A cysteine on a β-strand, flanked by aromatic and aliphatic side chains, distinguished the binding site on the target, a DUF960 domain-containing protein from Lachnospiraceae. All structures and outcomes described here were computed, and none was tested experimentally.

Target sequence: MKIQRYMTKGIQENLPIQLQFALWELQMNLRATEKDIDYLQVYRLSTIVKDSKTFQVIHHEAEKPKYSAVYCLEAEISVKDKIYIITDNYEDSLVETMLFASEY

Starting binder, an 89-residue miniprotein: QKKNASANFSLKVRVYDIDGDGNVYVFLEFGDGVSEELKEELLELAAEIIKAARDILDEWRKNGYKEDPDEVLRKIQQAVEQKLEDFLQ

Backbone model:
Amino acid sequence: MKIQRYMTKGIQENLPIQLQFALWELQMNLRATEKDIDYLQVYRLSTIVKDSKTFQVIHHEAEKPKYSAVYCLEAEISVKDKIYIITDNYEDSLVETMLFASEY
Amino acid sequence: QKKNASANFSLKVRVYDIDGDGNVYVFLEFGDGVSEELKEELLELAAEIIKAARDILDEWRKNGYKEDPDEVLRKIQQAVEQKLEDFLQ
């Protein structure tokens, strides 16, 4: 099975590279550990502040099968947005595309 | 890479690039029946864990990296285990 990964121009230009890597890591880990995952993976980016320190929070959710997780990390740059990773199936490959929900 | 705490959620702590800036991440997975209130409490715990681990890493760097990295990681694991134990009581 070959997996090809793409990002829209919007992601490339507007999502900090550290978050691009984090989302791909989460997606790759999910696919490596779960037999079957939803074609639509939703990543909700938010921030929290605790004791004057900012944390980037990534809420990862899917529906079929249900999946719910949170990834919390130290942030120097923080983003509030909704991002999809969408899977398209082809005969001998999978294509995963990262895009902002607004681009869908 | 730390301890899973219960059957209805799991918590893992990862430390990358320990000999550089050290990156600390907490990953939470939620099973069935985890309320939104509990998710918020777990997120607060995650932030506390990151801060505790960061303090340990910063002290190690401040002291010139004298301790063996494995000992530093063990200190971080102990701090994480203590915070999780306190949370579950």
């Amino acid at each position: 099975m070959k997996i090809q990964r793409y990002m829209t121009k919007g992601i490339q230009e507007n999502l900090p590279i550290q978050l691009q890597f984090a989302l791909w890591e989460l997606q790759m880990n999910l696919r490596a550990t779960e037999k079957d995952i939803d074609y639509l993976q939703v990543y909700r980016l938010s921030t929290i502040v605790k004791d004057s320190k900012t944390f980037q929070v990534i809420h990862h959710e899917a529906e079929k099968p249900k999946y719910s997780a949170v990834y919390c990390l130290e942030a120097e740059i923080s983003v509030k947005d909704k991002i999809y990773i969408i899977t398209d199936n082809y005969e001998d490959s999978l294509v995963e595309t990262m895009l902002f929900a607004s681009e869908y | 890479q730390k301890k899973n705490a219960s059957a209805n959620f799991s918590l893992k702590v990862r430390v990358y690039d320990i000999d550089g800036d050290g990156n600390v991440y907490v990953f939470l997975e939620f099973g069935d029946g985890v309320s939104e209130e509990l998710k918020e409490e777990l997120l607060e715990l995650a932030a506390e864990i990151i801060k505790a681990a960061r303090d340990i890493l910063d002290e190690w760097r401040k002291n010139g990296y004298k301790e063996d990295p494995d000992e530093v990681l063990r200190k971080i694991q102990q701090a994480v285990e203590q915070k999780l134990e306190d949370f579950l009581q």

The binder's second strand paired with the target strand bearing this cysteine, C72, through backbone hydrogen bonds from V26, L28 and F30 to target C72, V70 and S68, respectively. Its first helix lay across target I48, F55, V57 and C72 and reached the charged K50, D51, K53 and E74. Each step made substitutions in the current lead, the best binder so far, and was compared with it.

## Step 1: R14K/A46K/A47I/E48Q

Binder R14, on the first strand, grazed target E25. In the helix, A46 packed against target C72, A47 against K50 and F55, and E48 formed a salt bridge with K50. Carrying R14K/A46K/A47I/E48Q, the binder was predicted to interact far more weakly, and the starting design was kept. No reliable pose emerged. A lysine crowded against the cysteine may have been costly, but its effect could not be separated from the others.

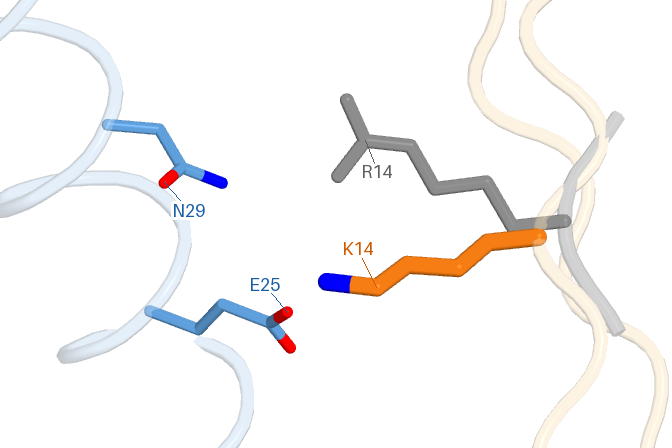
R14K laid onto the earlier pose near target E25 and N29, with the old side chain gray, the new one orange and target residues blue. Throughout, dashed lines are the polar contacts of just the one model drawn; the discussion ignores those that don't recur across predictions.

## Step 2: E29S/L43V/A46F/I50M

On the second strand, binder E29 hydrogen-bonded to target Y67. Helix residues L43, A46 and I50 all touched target C72, with L43 also reaching I48 and V57, and I50 reaching F55, L73 and E74. The E29S/L43V/A46F/I50M variant showed much poorer predicted binding and was discarded. It could not be placed with confidence, possibly because reshaping three side chains around the cysteine spoiled the helix's fit.

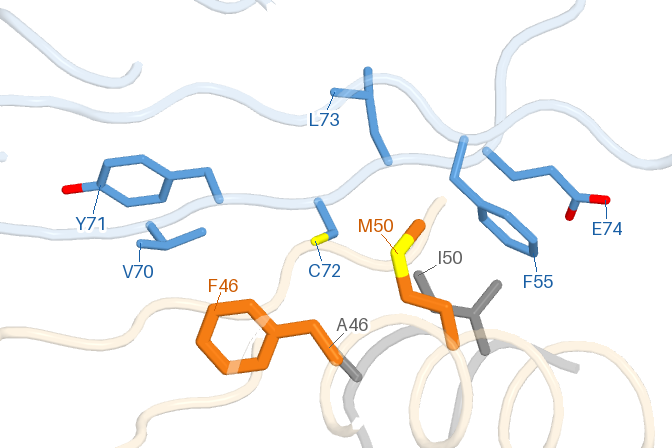
I50M and A46F beside target F55, V70, C72 and L73.

## Step 3: V26I

Binder V26, on the second strand, hydrogen-bonded through its backbone to target C72. Prediction placed V26I far below the current lead, which was retained. The hydrogen bond survived, so the contacts did not explain the loss. The extra methyl group may have disturbed packing within the binder.

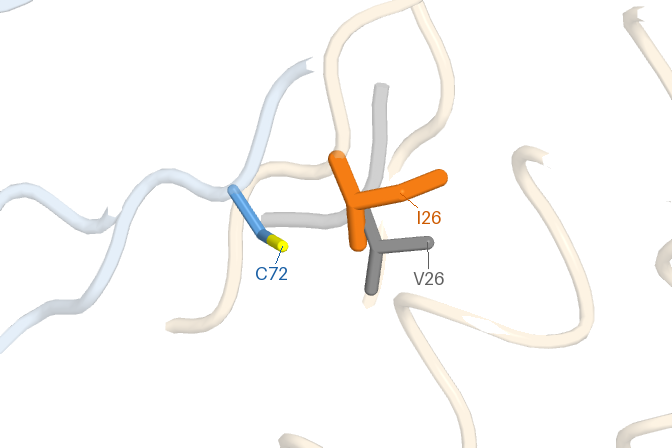
V26I opposite target C72.

## Step 4: V24F/F30P/E44D/I50L

Binder V24 brushed target C72, L73 and E74, while F30, further along the strand, bonded to the S68 backbone and packed on S68, A69 and V70. In the helix, E44 paired with target K50, and I50 lay against F55 and C72 through E74. With V24F/F30P/E44D/I50L, the modelled interaction was far weaker, and the substitutions were dropped. No dependable pose was found. Proline lacks an amide hydrogen and fits strands poorly, making F30P a plausible but unproven cause.

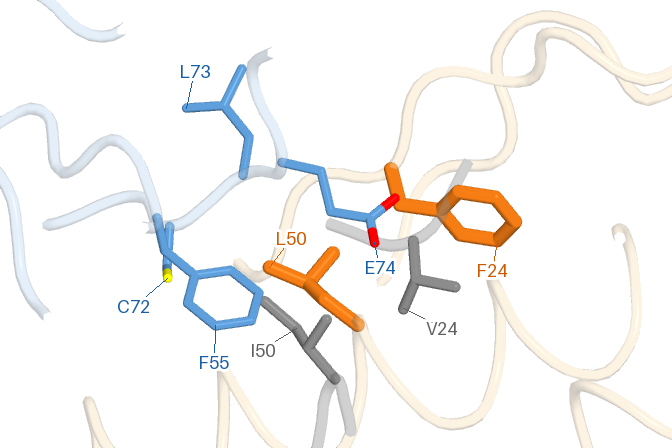
I50L and V24F near target F55, C72, L73 and E74.

## Step 5: N4V/F27M/L28V/E48D

Binder N4, in a loop, made no lasting target contact. Strand residue F27 packed on target L26, A69 and Y71, L28 bonded to and packed on V70, and helical E48 paired with K50. The N4V/F27M/L28V/E48D variant showed essentially unchanged predicted binding and was not adopted. Binder M27 touched only Y71, and A46 left C72. However, V28 preserved the V70 contacts, and D48 kept the salt bridge despite nearing the like-charged target D51. The surviving contacts apparently sufficed.

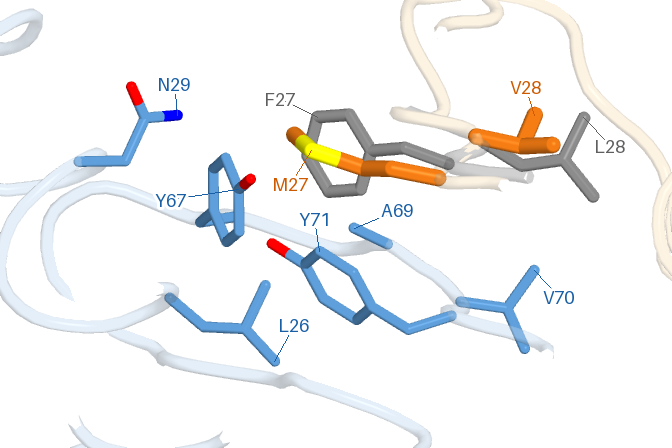
F27M and L28V with target L26, A69, V70 and Y71.

## Step 6: K51I

Binder K51, in the helix, formed a salt bridge with target D51. The computed comparison placed K51I above the current lead, which it replaced. The isoleucine packed on target K50, D51 and F55, and binder R54 no longer lay close to the like-charged target K53. Exposed salt bridges often contribute little because water competes for both partners, so covering the phenylalanine was probably worth more. Reduced repulsion may also have helped.

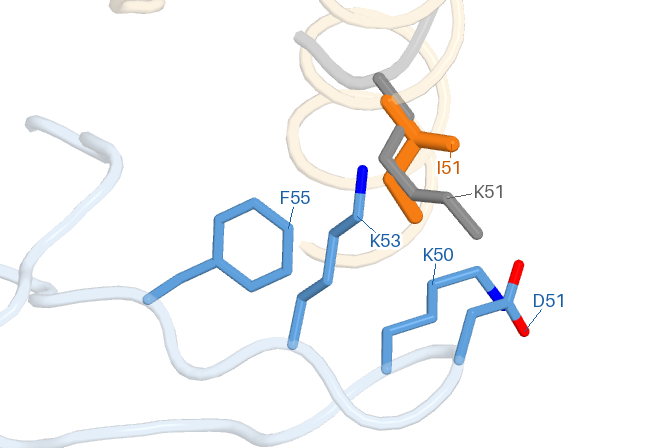
K51I among target K50, D51, K53 and F55.

## Step 7: D17E/Y25I/L28I/L43V

Binder D17, in a loop, had no persistent target contact. Strand residues Y25 and L28 lay on target Y71/L73 and V70, respectively, and helical L43 on I48, V57 and C72. Carrying D17E/Y25I/L28I/L43V, the binder was predicted to roughly match the current lead, which stayed in place. Binder I25 kept Y71, I28 kept the V70 contacts, V43 settled on V57 and V70, and I50 lost E74. These hydrophobic contacts seemed to tolerate some rearrangement.

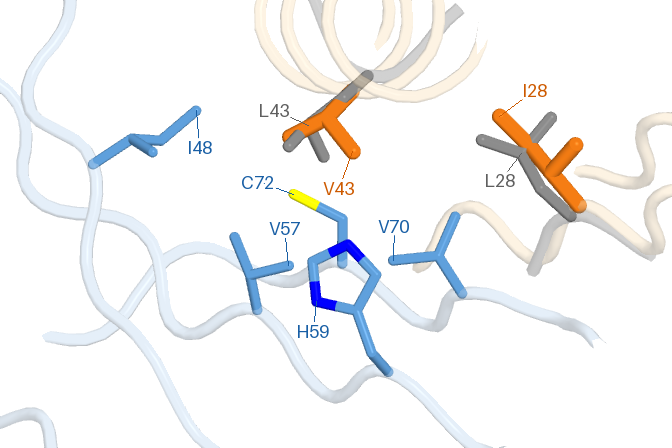
L43V and L28I near target I48, V57, V70 and C72.

## Step 8: L28M

Binder L28, midway along the paired strand, packed on target V70 and hydrogen-bonded to its backbone. The L28M variant showed about the same predicted binding and was not taken forward. Methionine made both contacts, as valine and isoleucine had, suggesting that the backbone bond and a nonpolar side chain mattered more than exact shape.

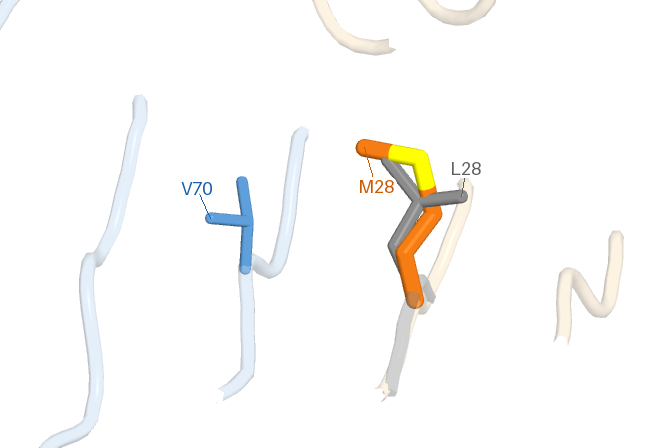
L28M against target V70.

## Step 9: I50K

Binder I50 projected from the helix onto target F55, C72 and L73, at the edge of E74. Modelling ranked I50K far below the current lead, and it was rejected. No credible pose remained. Although the nearby glutamate might seem a partner for lysine, the patch was mostly nonpolar, and burying a charge there probably cost more than any pairing could return.

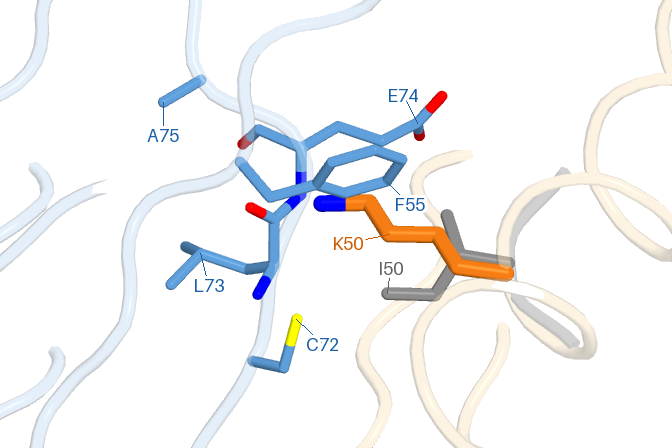
I50K laid onto the earlier pose beside target F55, C72, L73 and E74.

## Step 10: Y25I

Binder Y25, on the second strand, rested on target Y71 and L73. With Y25I alone, the predicted interaction was about as strong as before, and the current lead was kept. The isoleucine only skimmed target C72 and L73, so the tyrosine's packing appeared to contribute little.

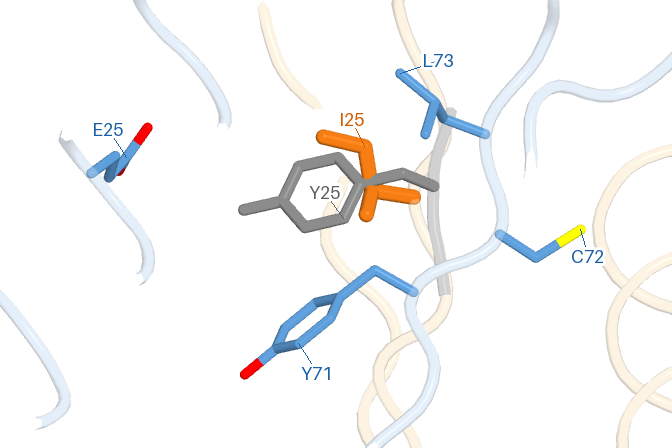
Y25I near target E25, Y71, C72 and L73.

## Step 11: F27I/F30M/K39I/I51V

Binder strand residues F27 and F30 together covered target L26 and S68 through Y71. In the helix, K39 hydrogen-bonded to target S68, and I51 packed on K50, D51 and F55. The F27I/F30M/K39I/I51V variant showed poorer predicted binding and was set aside. Binder I27 packed only on Y71 and M30 only on V70, although the backbone bond to S68 held. I39 lost the hydrogen bond, and V51 merely grazed target K53 and F55. Binder Y25, E29 and L43 also shed contacts, though L43 gained V70. This general thinning of the interface probably explained the decline.

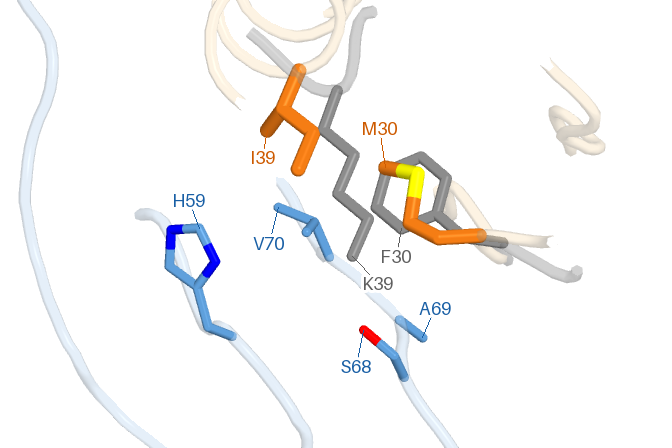
F30M and K39I with target H59, S68, A69 and V70.

## Step 12: E48W

Binder E48, in the helix, packed against target K50 and formed a salt bridge with it. Prediction placed E48W about level with the current lead, which was retained. Tryptophan packed on target K50 and D51, while binder I51 lost contact with D51. Either the salt bridge was worth little or the new packing offset its loss.

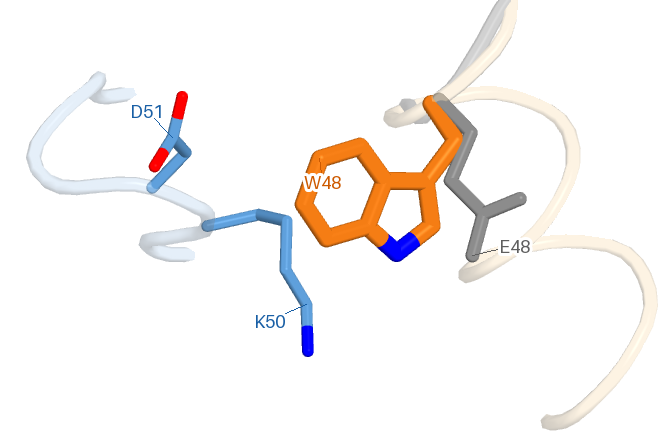
E48W beside target K50 and D51.

## Step 13: Y16F/F30L/E44G/A47D

Binder Y16, on the first strand, hydrogen-bonded to target E25, and F30 paired with S68 and covered A69 and V70. In the helix, E44 paired with target K50, and A47 touched K50 and F55. Carrying Y16F/F30L/E44G/A47D, the binder had a far weaker modelled interaction and was discarded. Its pose was too uncertain to interpret. A carboxylate against F55, a helix-weakening glycine, the missing hydroxyl and the smaller residue at position 30 could each have contributed.

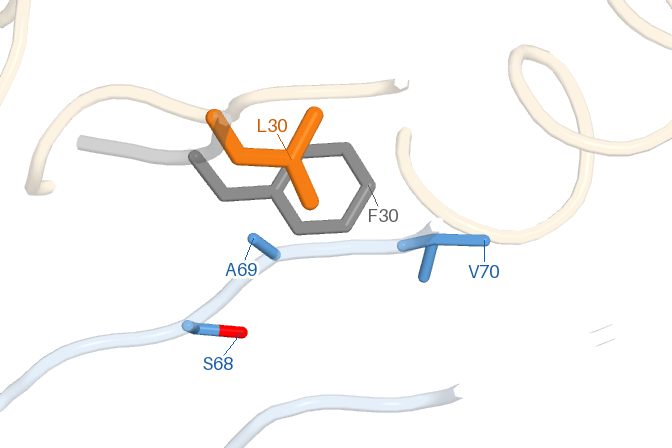
F30L laid onto the earlier pose near target S68, A69 and V70.

## Step 14: Y16K/L28I/A47I/R54N

On the binder's strands, Y16 hydrogen-bonded to target E25 and L28 lay on V70. In the helix, A47 touched target K50 and F55, and R54 formed a salt bridge with E74. The Y16K/L28I/A47I/R54N variant showed better predicted binding and became the current lead.

Binder K16 formed a salt bridge with E25, I28 preserved the V70 contacts, I47 extended its packing to target I48, and N54 hydrogen-bonded to E74. Binder D55 gained a salt bridge with target K53, whereas E44 lost its bridge to K50, E48 its packing on K50, and I50 its contact with E74. Fuller packing and better charge matching may have outweighed these losses, but no substitution was isolated. A47I had also appeared in step 1, suggesting that the loss there depended on the surrounding sequence.

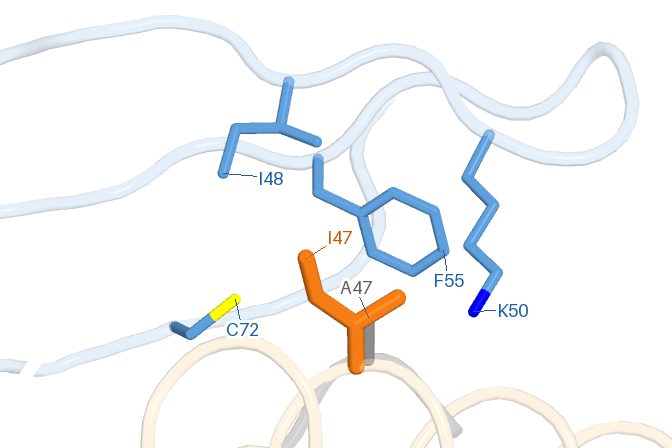
A47I among target I48, K50, F55 and C72.

## Step 15: Y25L

Binder Y25 still lay across target Y71 and L73 from the second strand. The computed ranking put Y25L roughly level with the current lead, and it was not adopted. Leucine kept both contacts. As with isoleucine, the aromatic ring and hydroxyl seemed dispensable.

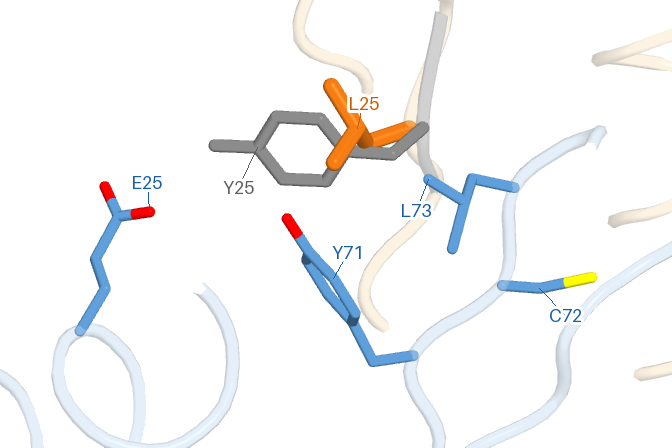
Y25L near target E25, Y71, C72 and L73.

## Step 16: D19N

Binder D19 sat in a loop without stable target contacts. With D19N, the predicted interaction approximately matched that of the current lead, which was kept. Asparagine made no lasting contact either, so the charge was probably too remote to matter.

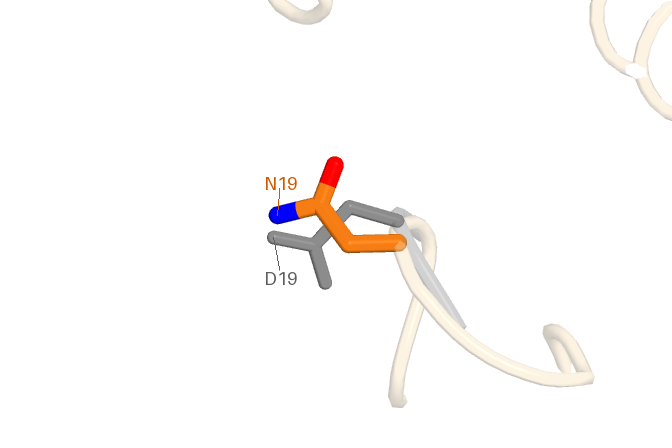
D19N, with no target residue close enough to be drawn.

## Step 17: L43V

Binder L43, in the helix, packed on target I48, V57 and C72. The L43V variant showed little change in predicted binding and was not retained. Valine touched V57 and V70, as in step 7. Binder A46 gained contact with target C72 and I51 with K50, while I47 lost I48. The helix apparently resettled around the smaller residue, so L43V alone was unlikely to explain step 2.

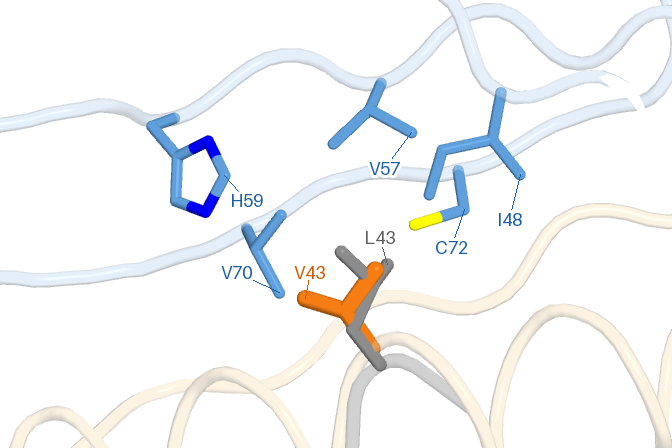
L43V among target I48, V57, V70 and C72.

## Requirements of the site

The best design came from step 14 and carried Y16K/L28I/A47I/K51I/R54N. Its interface was confidently modelled, and it was predicted to bind better than the starting design.

Final sequence: QKKNASANFSLKVRVKDIDGDGNVYVFIEFGDGVSEELKEELLELAIEIIIAANDILDEWRKNGYKEDPDEVLRKIQQAVEQKLEDFLQ

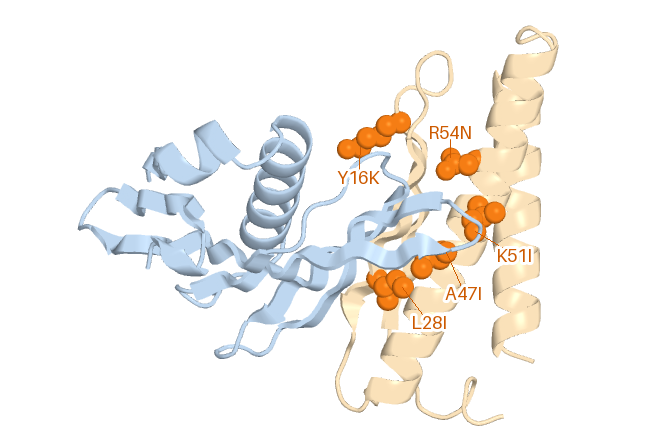
The final complex, with the target pale blue, the binder pale orange and side chains that differ from the start shown as orange spheres.

The predictions favored a strand paired with target S68, V70 and C72 through binder positions 30, 28 and 26. Valine was preferred to isoleucine at 26, whereas 25 and 28 accepted several hydrophobic residues. Every variant replacing F30 fared worse, although that change was never tested alone.

They also favored a nonpolar helix face over target I48, F55, V57 and C72, with leucine or valine at binder position 43 and isoleucine at 47, 50 and 51. The evidence was clearest at 50 and 51, where single substitutions both favored isoleucine over lysine. Around this core, the best design offered complementary polar partners: R14 and K16 for target E25, E29 for Y67, K39 for S68, N54 for E74 and D55 for K53. Their individual contributions remained unresolved, and the salt bridge from position 48 appeared replaceable.

The predictions argued most directly against a positive charge at binder position 50 and enlarging V26. More tentatively, they disfavored large residues at 46, an acid at 47 and proline in the paired strand.